# Mutations in a nanobody designed against an Alicyclobacillus glutaredoxin

The target is a glutaredoxin family protein from Alicyclobacillus, possibly one domain of the full protein. Its binding site consists mainly of loops, bordered by helical residues.

Target sequence: MSSNPRVVVYSSPTCSDCNAGKKFLTEHNIDYVDHDVSQQSEADALKKLTGKSIVPTFVINDKILYGFAASREEIEGLLLKSRS

Starting nanobody, 123 residues: QVQLQESGGGLVQAGSSLRLACAATGSSFSNYNMGWYRQAPGKQRGMVAIIGIDGGTAYADSVKGRFTISRDNAKNTVYLQMNSLKPEDTATYYCHAAYVKEDGTYDLDEGYWGQGTQVTVSS

Here is the predicted structure of the unmutated complex.
């Protein structure tokens, strides 16, 4: 298996933009790790990583993106385009 | 700016019910994700129940089926109905509000916390 993009999502269960983003990933068969920031340790980890506590936050390979709707085109570009 | 005031805590026996209320002052209550968190001595603060601006809810596993969160936007109030209380539910309960932006995102650090209300459940 060659390299796959690493996708991490920091999210909350009652966050509609988070749920839209996770649904997008699932519908495109993209594996991801979800970190539920309603758990304090996950909220602390997000703050340490980014300096912010924004949900959803996507980490794709090493790129940090805030908001699914706001970042949708970039997320699609990183995850759905052919590797050259 | 939002201020939050919890009420309804107290000392009760195991198996009893309590209803907590959190009254909010300030603008735009209907645009805030609301939640109840609790902290017992020596433990980290943890989520109990959260309710979104669209009415969706989530609960900690330890309270599912016993606790119900609800909100009344006309009264700027969020409630926690706590049934079948157990001694392990003993904690200070805090209300939290986080503003939801038009794109659906929010920042937990820009939220507001109440001062807390004590719930003590004796065996």
């Amino acid at each position: 298996m060659s390299s796959n993009p690493r996708v991490v999502v920091y999210s909350s269960p009652t966050c509609s933009d988070c749920n839209a983003g996770k649904k997008f990933l699932t519908e495109h068969n993209i594996d991801y790790v979800d970190h539920d920031v309603s758990q304090q340790s996950e909220a602390d980890a997000l703050k340490k990583l980014t300096g912010k506590s924004i949900v959803p936050t996507f980490v794709i390979n090493d790129k940090i993106l805030y908001g699914f709707a706001a970042s949708r085109e970039e997320i699609e570009g990183l995850l759905l385009k052919s590797r050259s | 700016q939002v201020q939050l005031q919890e009420s309804g805590g107290g000392l009760v026996q195991a198996g009893s019910s309590l209803r907590l209320a959190c009254a909010a002052t300030g603008s735009s209550f209907s645009n805030y994700n609301m939640g109840w968190y609790r902290q017992a001595p020596g433990k980290q603060r943890g989520m109990v129940a959260i309710i979104g601006i669209d009415g969706g809810t989530a609960y900690a596993d330890s309270v599912k089926g016993r606790f119900t969160i609800s909100r009344d936007n006309a009264k700027n109030t969020v409630y926690l109905q706590m049934n079948s209380l157990k001694p392990e539910d003993t904690a200070t309960y805090y209300c939290h509000a986080a503003y939801v932006k038009e794109d659906g995102t929010y920042d937990l650090d820009e939220g507001y916390w109440g001062q807390g209300t004590q719930v003590t459940v004796s065996s």

Numbering is sequential along each chain and follows no antibody scheme. The site includes the target's S12–C15 and S53–P56 loops, the V37–Q39 loop, and helical residues such as A43 and K47. In the starting design, the binder's CDR2 meets target P13 and T14, framework residue M47 rests on target S38, and CDR3 runs along the S53–P56 loop.

All structures and outcomes come from computational prediction and have not been tested experimentally. Each variant mutates the current lead, initially the starting design, and is compared with it.

## 1. D54G

Binder D54, in CDR2, only grazes target S16. Replacing it with glycine is predicted to impair binding. G54 has no stable contact with the target. So little contact is lost that added loop flexibility may be the larger cost.

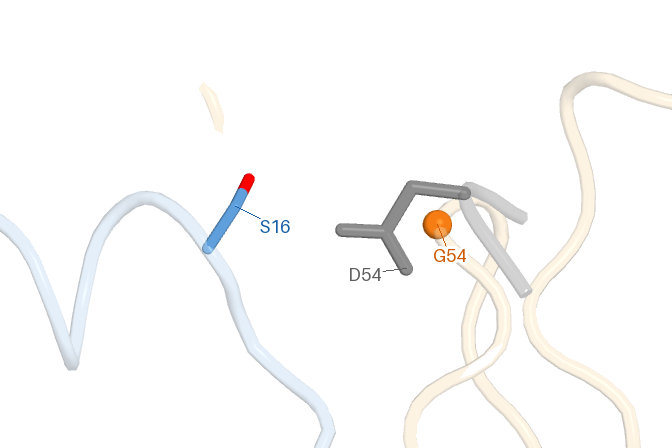
D54G beside target S16, with the old side chain in gray, the new one in orange and target residues in blue. These views use one predicted model apiece and draw its polar contacts as dashes; the text goes by what most predictions agree on, which may be fewer bonds.

## 2. L108D

In CDR3, L108 packs against target V37 and forms a backbone-to-backbone hydrogen bond with target S53. The aspartate variant ranks lower. The backbone bond survives but the V37 contact does not, which suggests that a carboxylate is a poor substitute for leucine on this nonpolar surface.

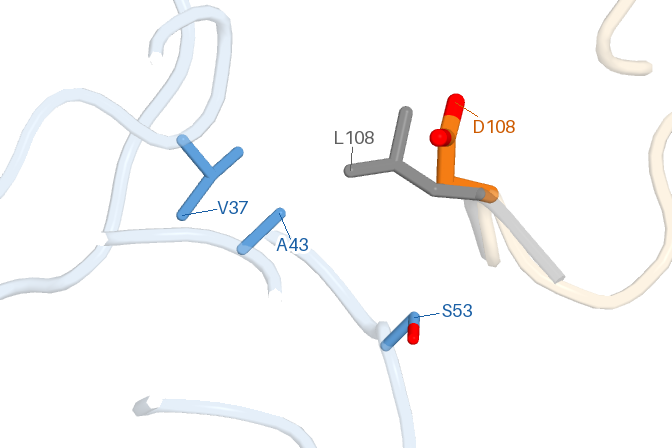
L108D with target V37, A43 and S53.

## 3. D109T

D109 of CDR3 forms a salt bridge with target K47, and both hydrogen-bonds to and packs against target S53. Threonine here gives a predicted loss. T109 keeps only the packing. Being neutral, it cannot form the salt bridge, and the missing polar interactions probably account for the result.

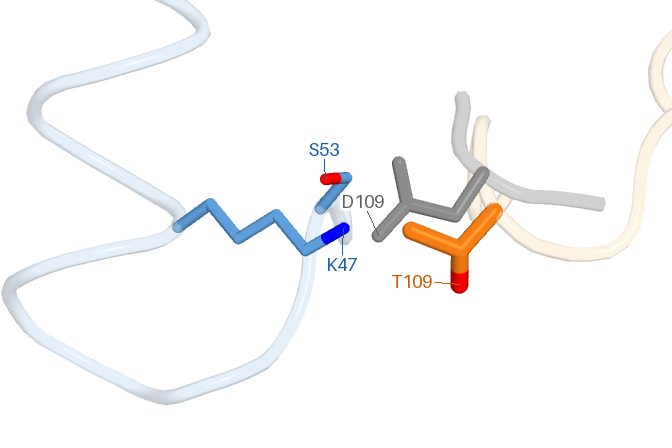
D109T with target K47 and S53.

## 4. I50Y

The CDR2 residue I50 lies against target T14. With tyrosine in its place, the design is expected to be a weaker binder. Y50 makes only marginal contact with T14, although binder N33 gains a hydrogen bond to the T14 backbone. The flat ring likely fits this space less well than branched isoleucine.

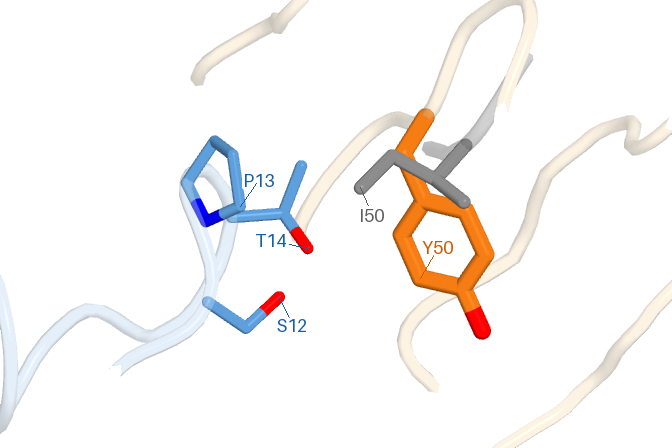
I50Y with target S12, P13 and T14.

## 5. A58M

A58, also in CDR2, sits against target P13. The methionine variant is far inferior by the score. The model cannot place this binder on the target with confidence, so its contacts cannot be interpreted. One possibility is that the proline leaves room for little more than a methyl group.

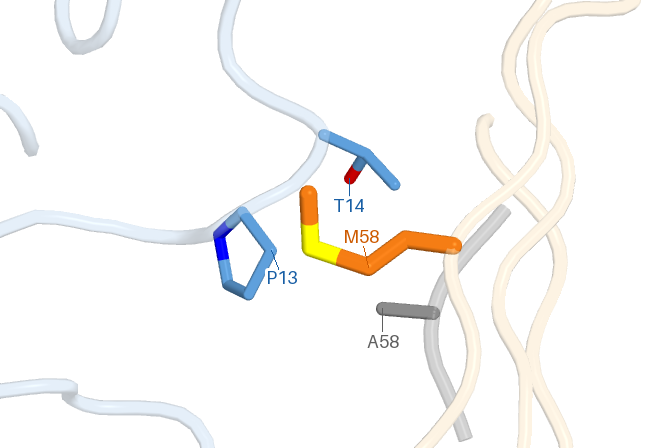
A58M with target P13 and T14.

## 6. I50F

Phenylalanine now replaces binder I50, which packs against target T14. The result is a large predicted loss. F50 still touches T14 and also reaches target S38, so the contacts do not explain the drop. Together with I50Y, it suggests that an aromatic ring is the wrong shape here.

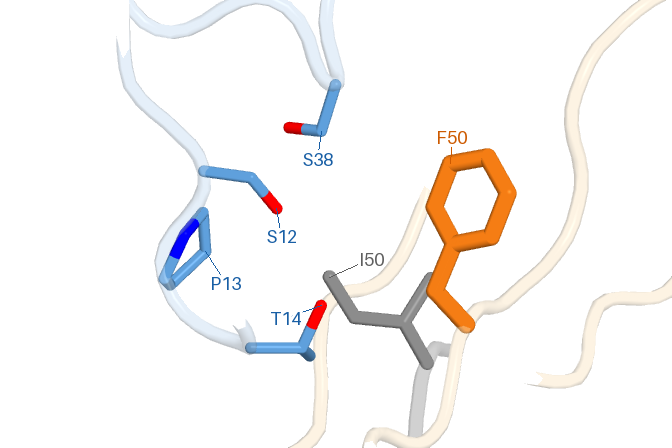
I50F with target S12, P13, T14 and S38.

## 7. G56I

Binder G56, in CDR2, has no side chain and makes only slight contact with target T14. Isoleucine at this position is predicted to improve binding. I56 packs against T14, plausibly covering threonine surface that glycine leaves exposed, including its methyl group. The variant becomes the current lead, and G56I is carried forward.

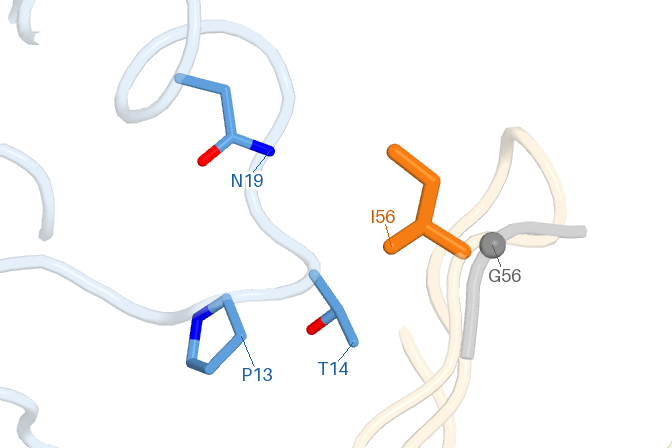
G56I with target P13, T14 and N19.

## 8. K101G

K101 lies in CDR3 and has no persistent contact with the target. Changing it to glycine yields a design that ranks lower than the current lead.

G101 makes no steady contact either, but the interface shifts. Binder I56 leaves target T14, and binder D107 leaves target S53. Binder N33 bonds to the T14 backbone, and binder T105 picks up target D17 and P56. Glycine may loosen CDR3 and so alter how the nanobody sits.

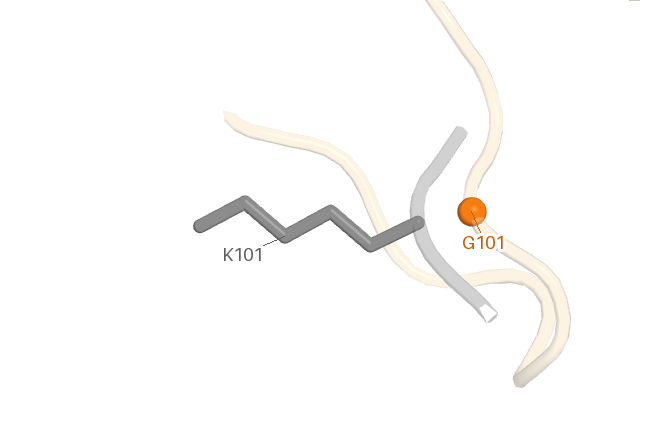
K101G, with no target residue close enough to be drawn.

## 9. D109E

Glutamate lengthens binder D109, the partner of target K47 and S53, by one methylene group. This mutation is predicted to impair binding. E109 retains the salt bridge and both interactions with S53, and adds packing against K47, so no lost contact explains the outcome. The shorter aspartate may make the same bonds with better geometry or less loss of side-chain freedom.

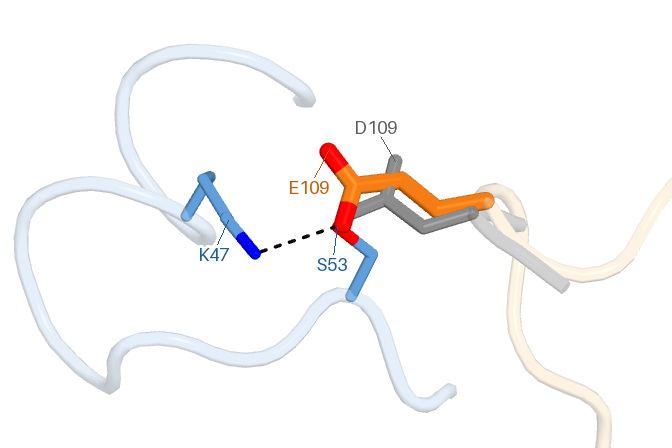
D109E with target K47 and S53.

## 10. T105L

In the current lead, CDR3 residue T105 rests against target I54. The leucine variant is expected to be a much weaker binder. L105 keeps that contact, but binder I56 loses target T14 while binder N33 gains a hydrogen bond to its backbone. The bulkier side chain may displace the binder, though the local contacts do not account for so large a loss.

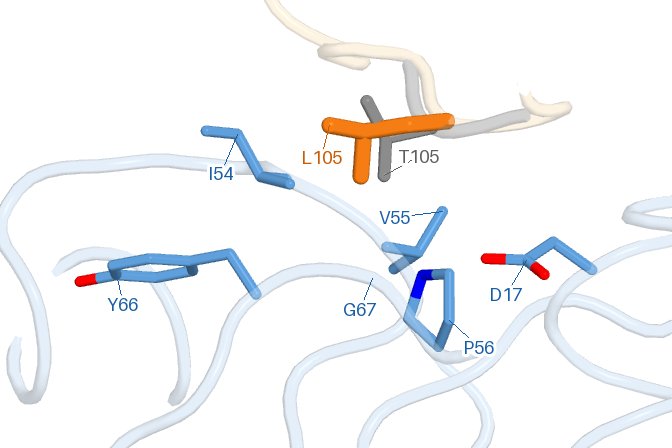
T105L with target D17, I54, V55, P56, Y66 and G67.

## 11. D107E

D107 in CDR3 packs against target S53 and I54. With glutamate instead, the design is inferior by the score. E107 has the same charge and touches the same residues, leaving the contacts uninformative. Side-chain length may matter to the local shape of the loop.

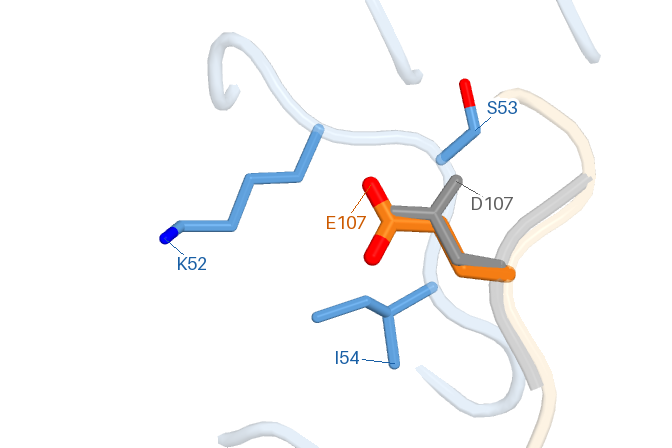
D107E with target K52, S53 and I54.

## 12. L108A

Alanine shortens binder L108, which contacts target V37 through packing and target S53 through its backbone. The variant ranks far lower. A108 keeps the backbone hydrogen bond but no longer reaches V37. Binder M47 also loses target S38, while binder T105 gains target V55. Considered alongside L108D, this suggests that the position needs nonpolar bulk, and that being uncharged is not enough.

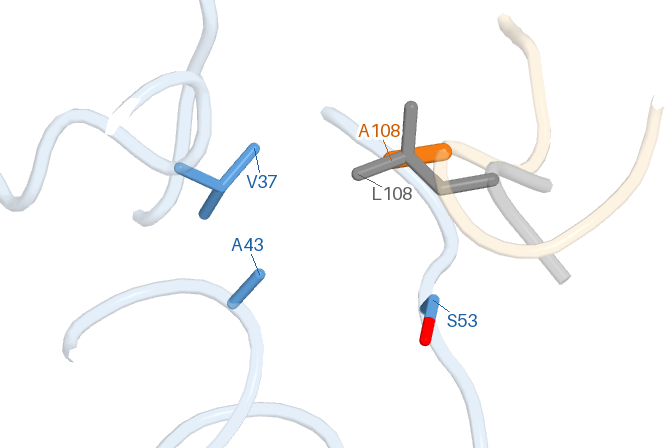
L108A with target V37, A43 and S53.

## 13. D107S

Serine replaces binder D107, which lies against target S53 and I54. A predicted loss follows. S107 only brushes these residues. Reduced packing may contribute, but glutamate keeps the packing and also ranks lower, so something more specific to aspartate is probably involved.

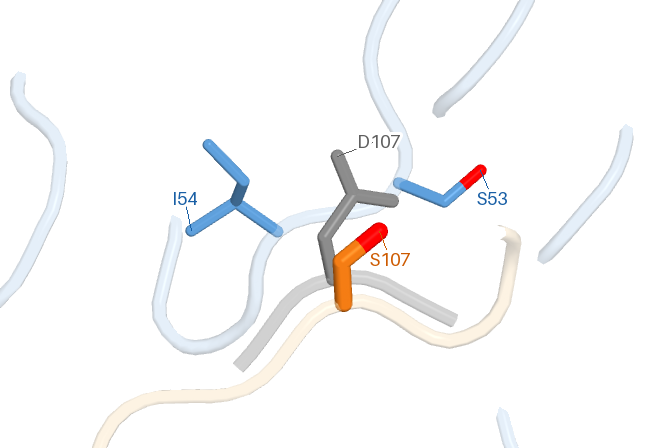
D107S with target S53 and I54.

## 14. L108E

Glutamate is introduced at binder L108, the residue next to target V37 and backbone-bonded to target S53. It is predicted to impair binding severely. Again the backbone bond remains and the V37 packing disappears, and binder I56 also loses target T14. Glutamate has the length that alanine lacks, but its charged tip is likely unsuited to this hydrophobic patch.

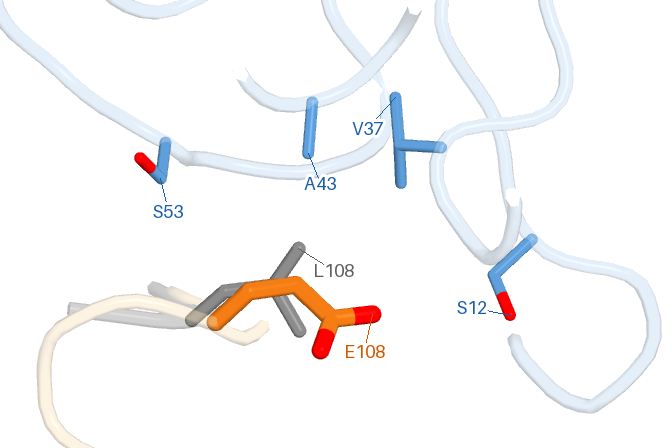
L108E with target S12, V37, A43 and S53.

## 15. I50V

Valine removes one carbon from binder I50, which contacts target T14. This variant is far inferior by the score. V50 still packs against T14, but binder I56 no longer does. Since both smaller and larger side chains rank lower, isoleucine may provide a close fit that also positions the rest of CDR2.

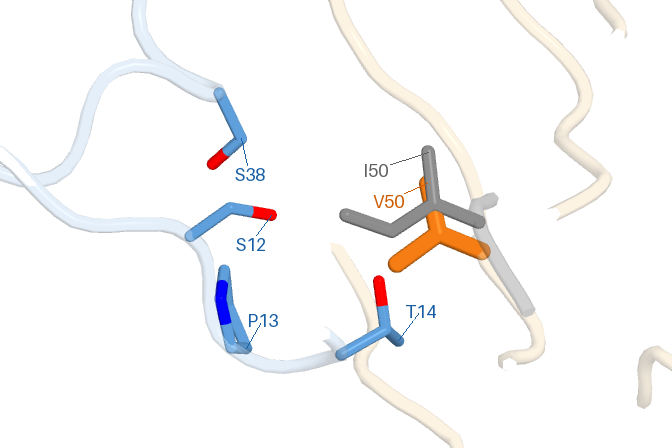
I50V with target S12, P13, T14 and S38.

## 16. Y106H

Y106 of CDR3 packs against target C15 and V55, pairs its backbone with that of V55, and hydrogen-bonds to target S12. Histidine produces a large predicted loss.

H106 keeps the C15 and V55 interactions but not the S12 bond. Binder I56 and D107 lose target T14 and S53, respectively, while binder N33 bonds to the T14 backbone and binder L108 packs against S53. The smaller, more polar ring probably fills the space less well, and the missing bond need not be the main cause.

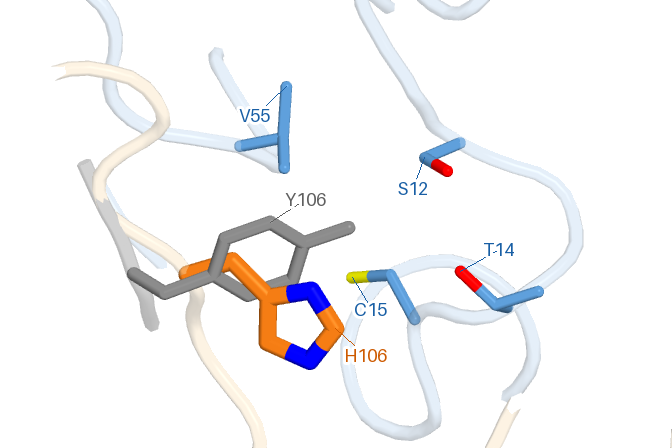
Y106H with target S12, T14, C15 and V55.

## 17. D107Y

Tyrosine places an aromatic ring at binder D107, beside target S53 and I54. The design is expected to be a weaker binder. Y107 packs only against I54, and binder I56 loses target T14. Binder N33 gains a bond to the T14 backbone, and binder T105 meets target D17 and V55. The ring appears to shift the interface without replacing what aspartate contributes.

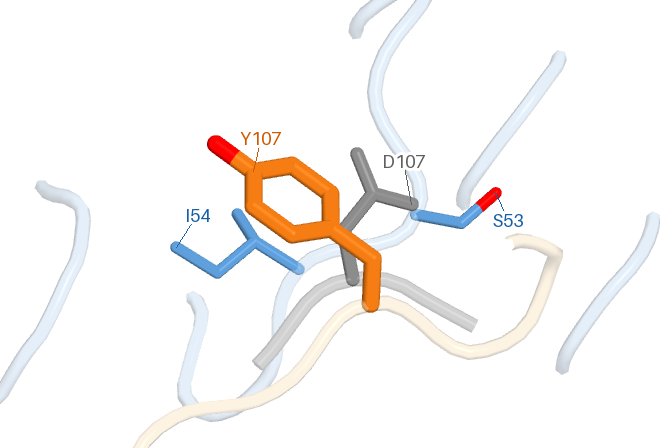
D107Y with target S53 and I54.

## 18. D107A

Alanine reduces binder D107, the neighbor of target S53 and I54, to a methyl group. The variant ranks lower. A107 hardly reaches either residue, and binder I56 again loses target T14. Longer, smaller and aromatic replacements all fall below aspartate, which suggests that its short length and charge matter together.

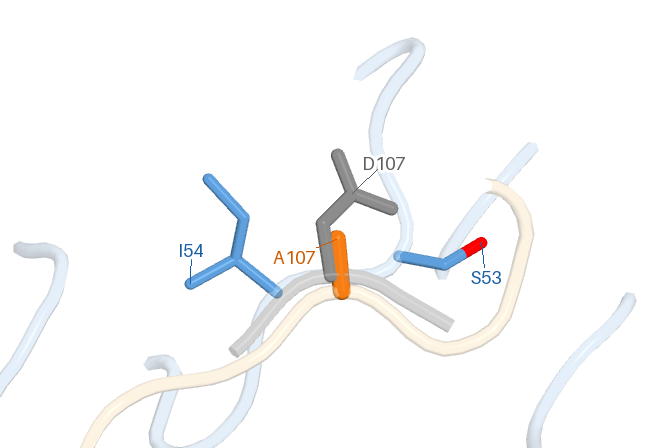
D107A with target S53 and I54.

## 19. A98L

A98, near the start of CDR3, makes no lasting contact with the target. Mutation to leucine gives a large predicted gain, and this variant becomes the current lead.

L98 has no steady target contact either. Binder L108, however, gains packing against target A43 and S53. Binder M47 loses target S38, binder D107 loses target S53, and the hydrogen bond from binder Y106 to target S12 disappears. The effect is probably indirect: leucine may pack within the nanobody and support a CDR3 conformation that seats L108 more fully.

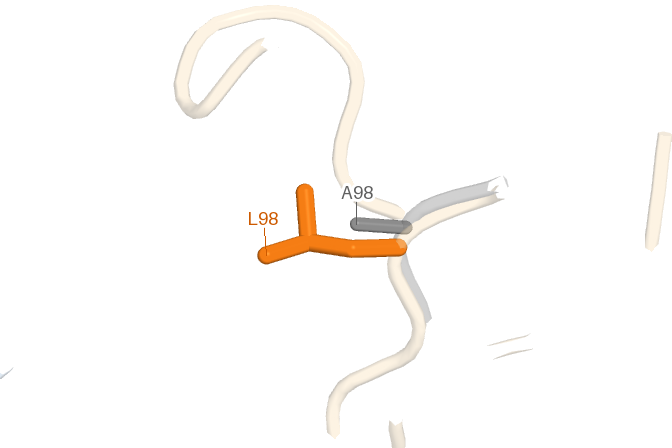
A98L, with no target residue close enough to be drawn.

## Final design and interface requirements

The best design is G56I/A98L. It ranks far higher than the starting nanobody, and its interface is predicted with confidence.

Final sequence: QVQLQESGGGLVQAGSSLRLACAATGSSFSNYNMGWYRQAPGKQRGMVAIIGIDGITAYADSVKGRFTISRDNAKNTVYLQMNSLKPEDTATYYCHALYVKEDGTYDLDEGYWGQGTQVTVSS

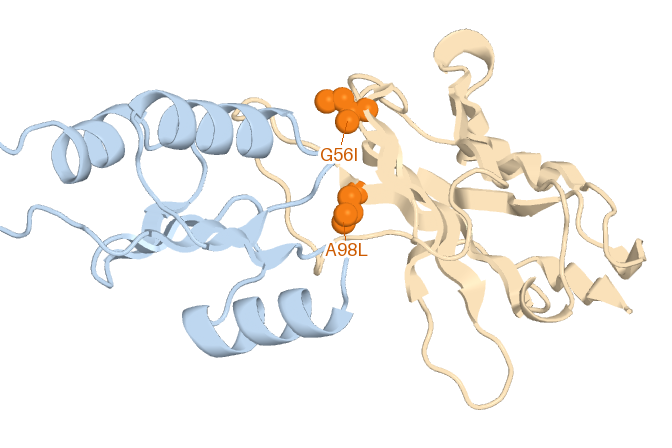
The whole final complex, with the target in pale blue, the binder in pale orange and the side chains that differ from the start as orange spheres.

The predictions favor a CDR3 that pairs its backbone with target V55 and S53, through binder positions 106 and 108. Tyrosine is preferred to histidine at 106, against target C15 and V55, although the best design does without its bond to S12. Position 108 favors a large aliphatic side chain, with leucine contacting target V37, A43, S53 and V55. Aspartate is preferred at 109, facing target K47 and S53, and at 107, against target I54. Threonine at 105 also rests on target I54.

In CDR2, the predictions favor isoleucine at binder positions 50 and 56, both against target T14, and a small residue at 58, against target P13. Away from the contact surface, they favor leucine at 98, probably as support for CDR3.

They disfavor acidic or small residues at binder position 108, aromatic residues or valine at 50, added bulk at 58 or 105, and glycine at 54 or 101. Even conservative changes from aspartate to glutamate at 107 and 109 are predicted to weaken binding, so this target appears to select for side-chain size and shape as well as chemical class.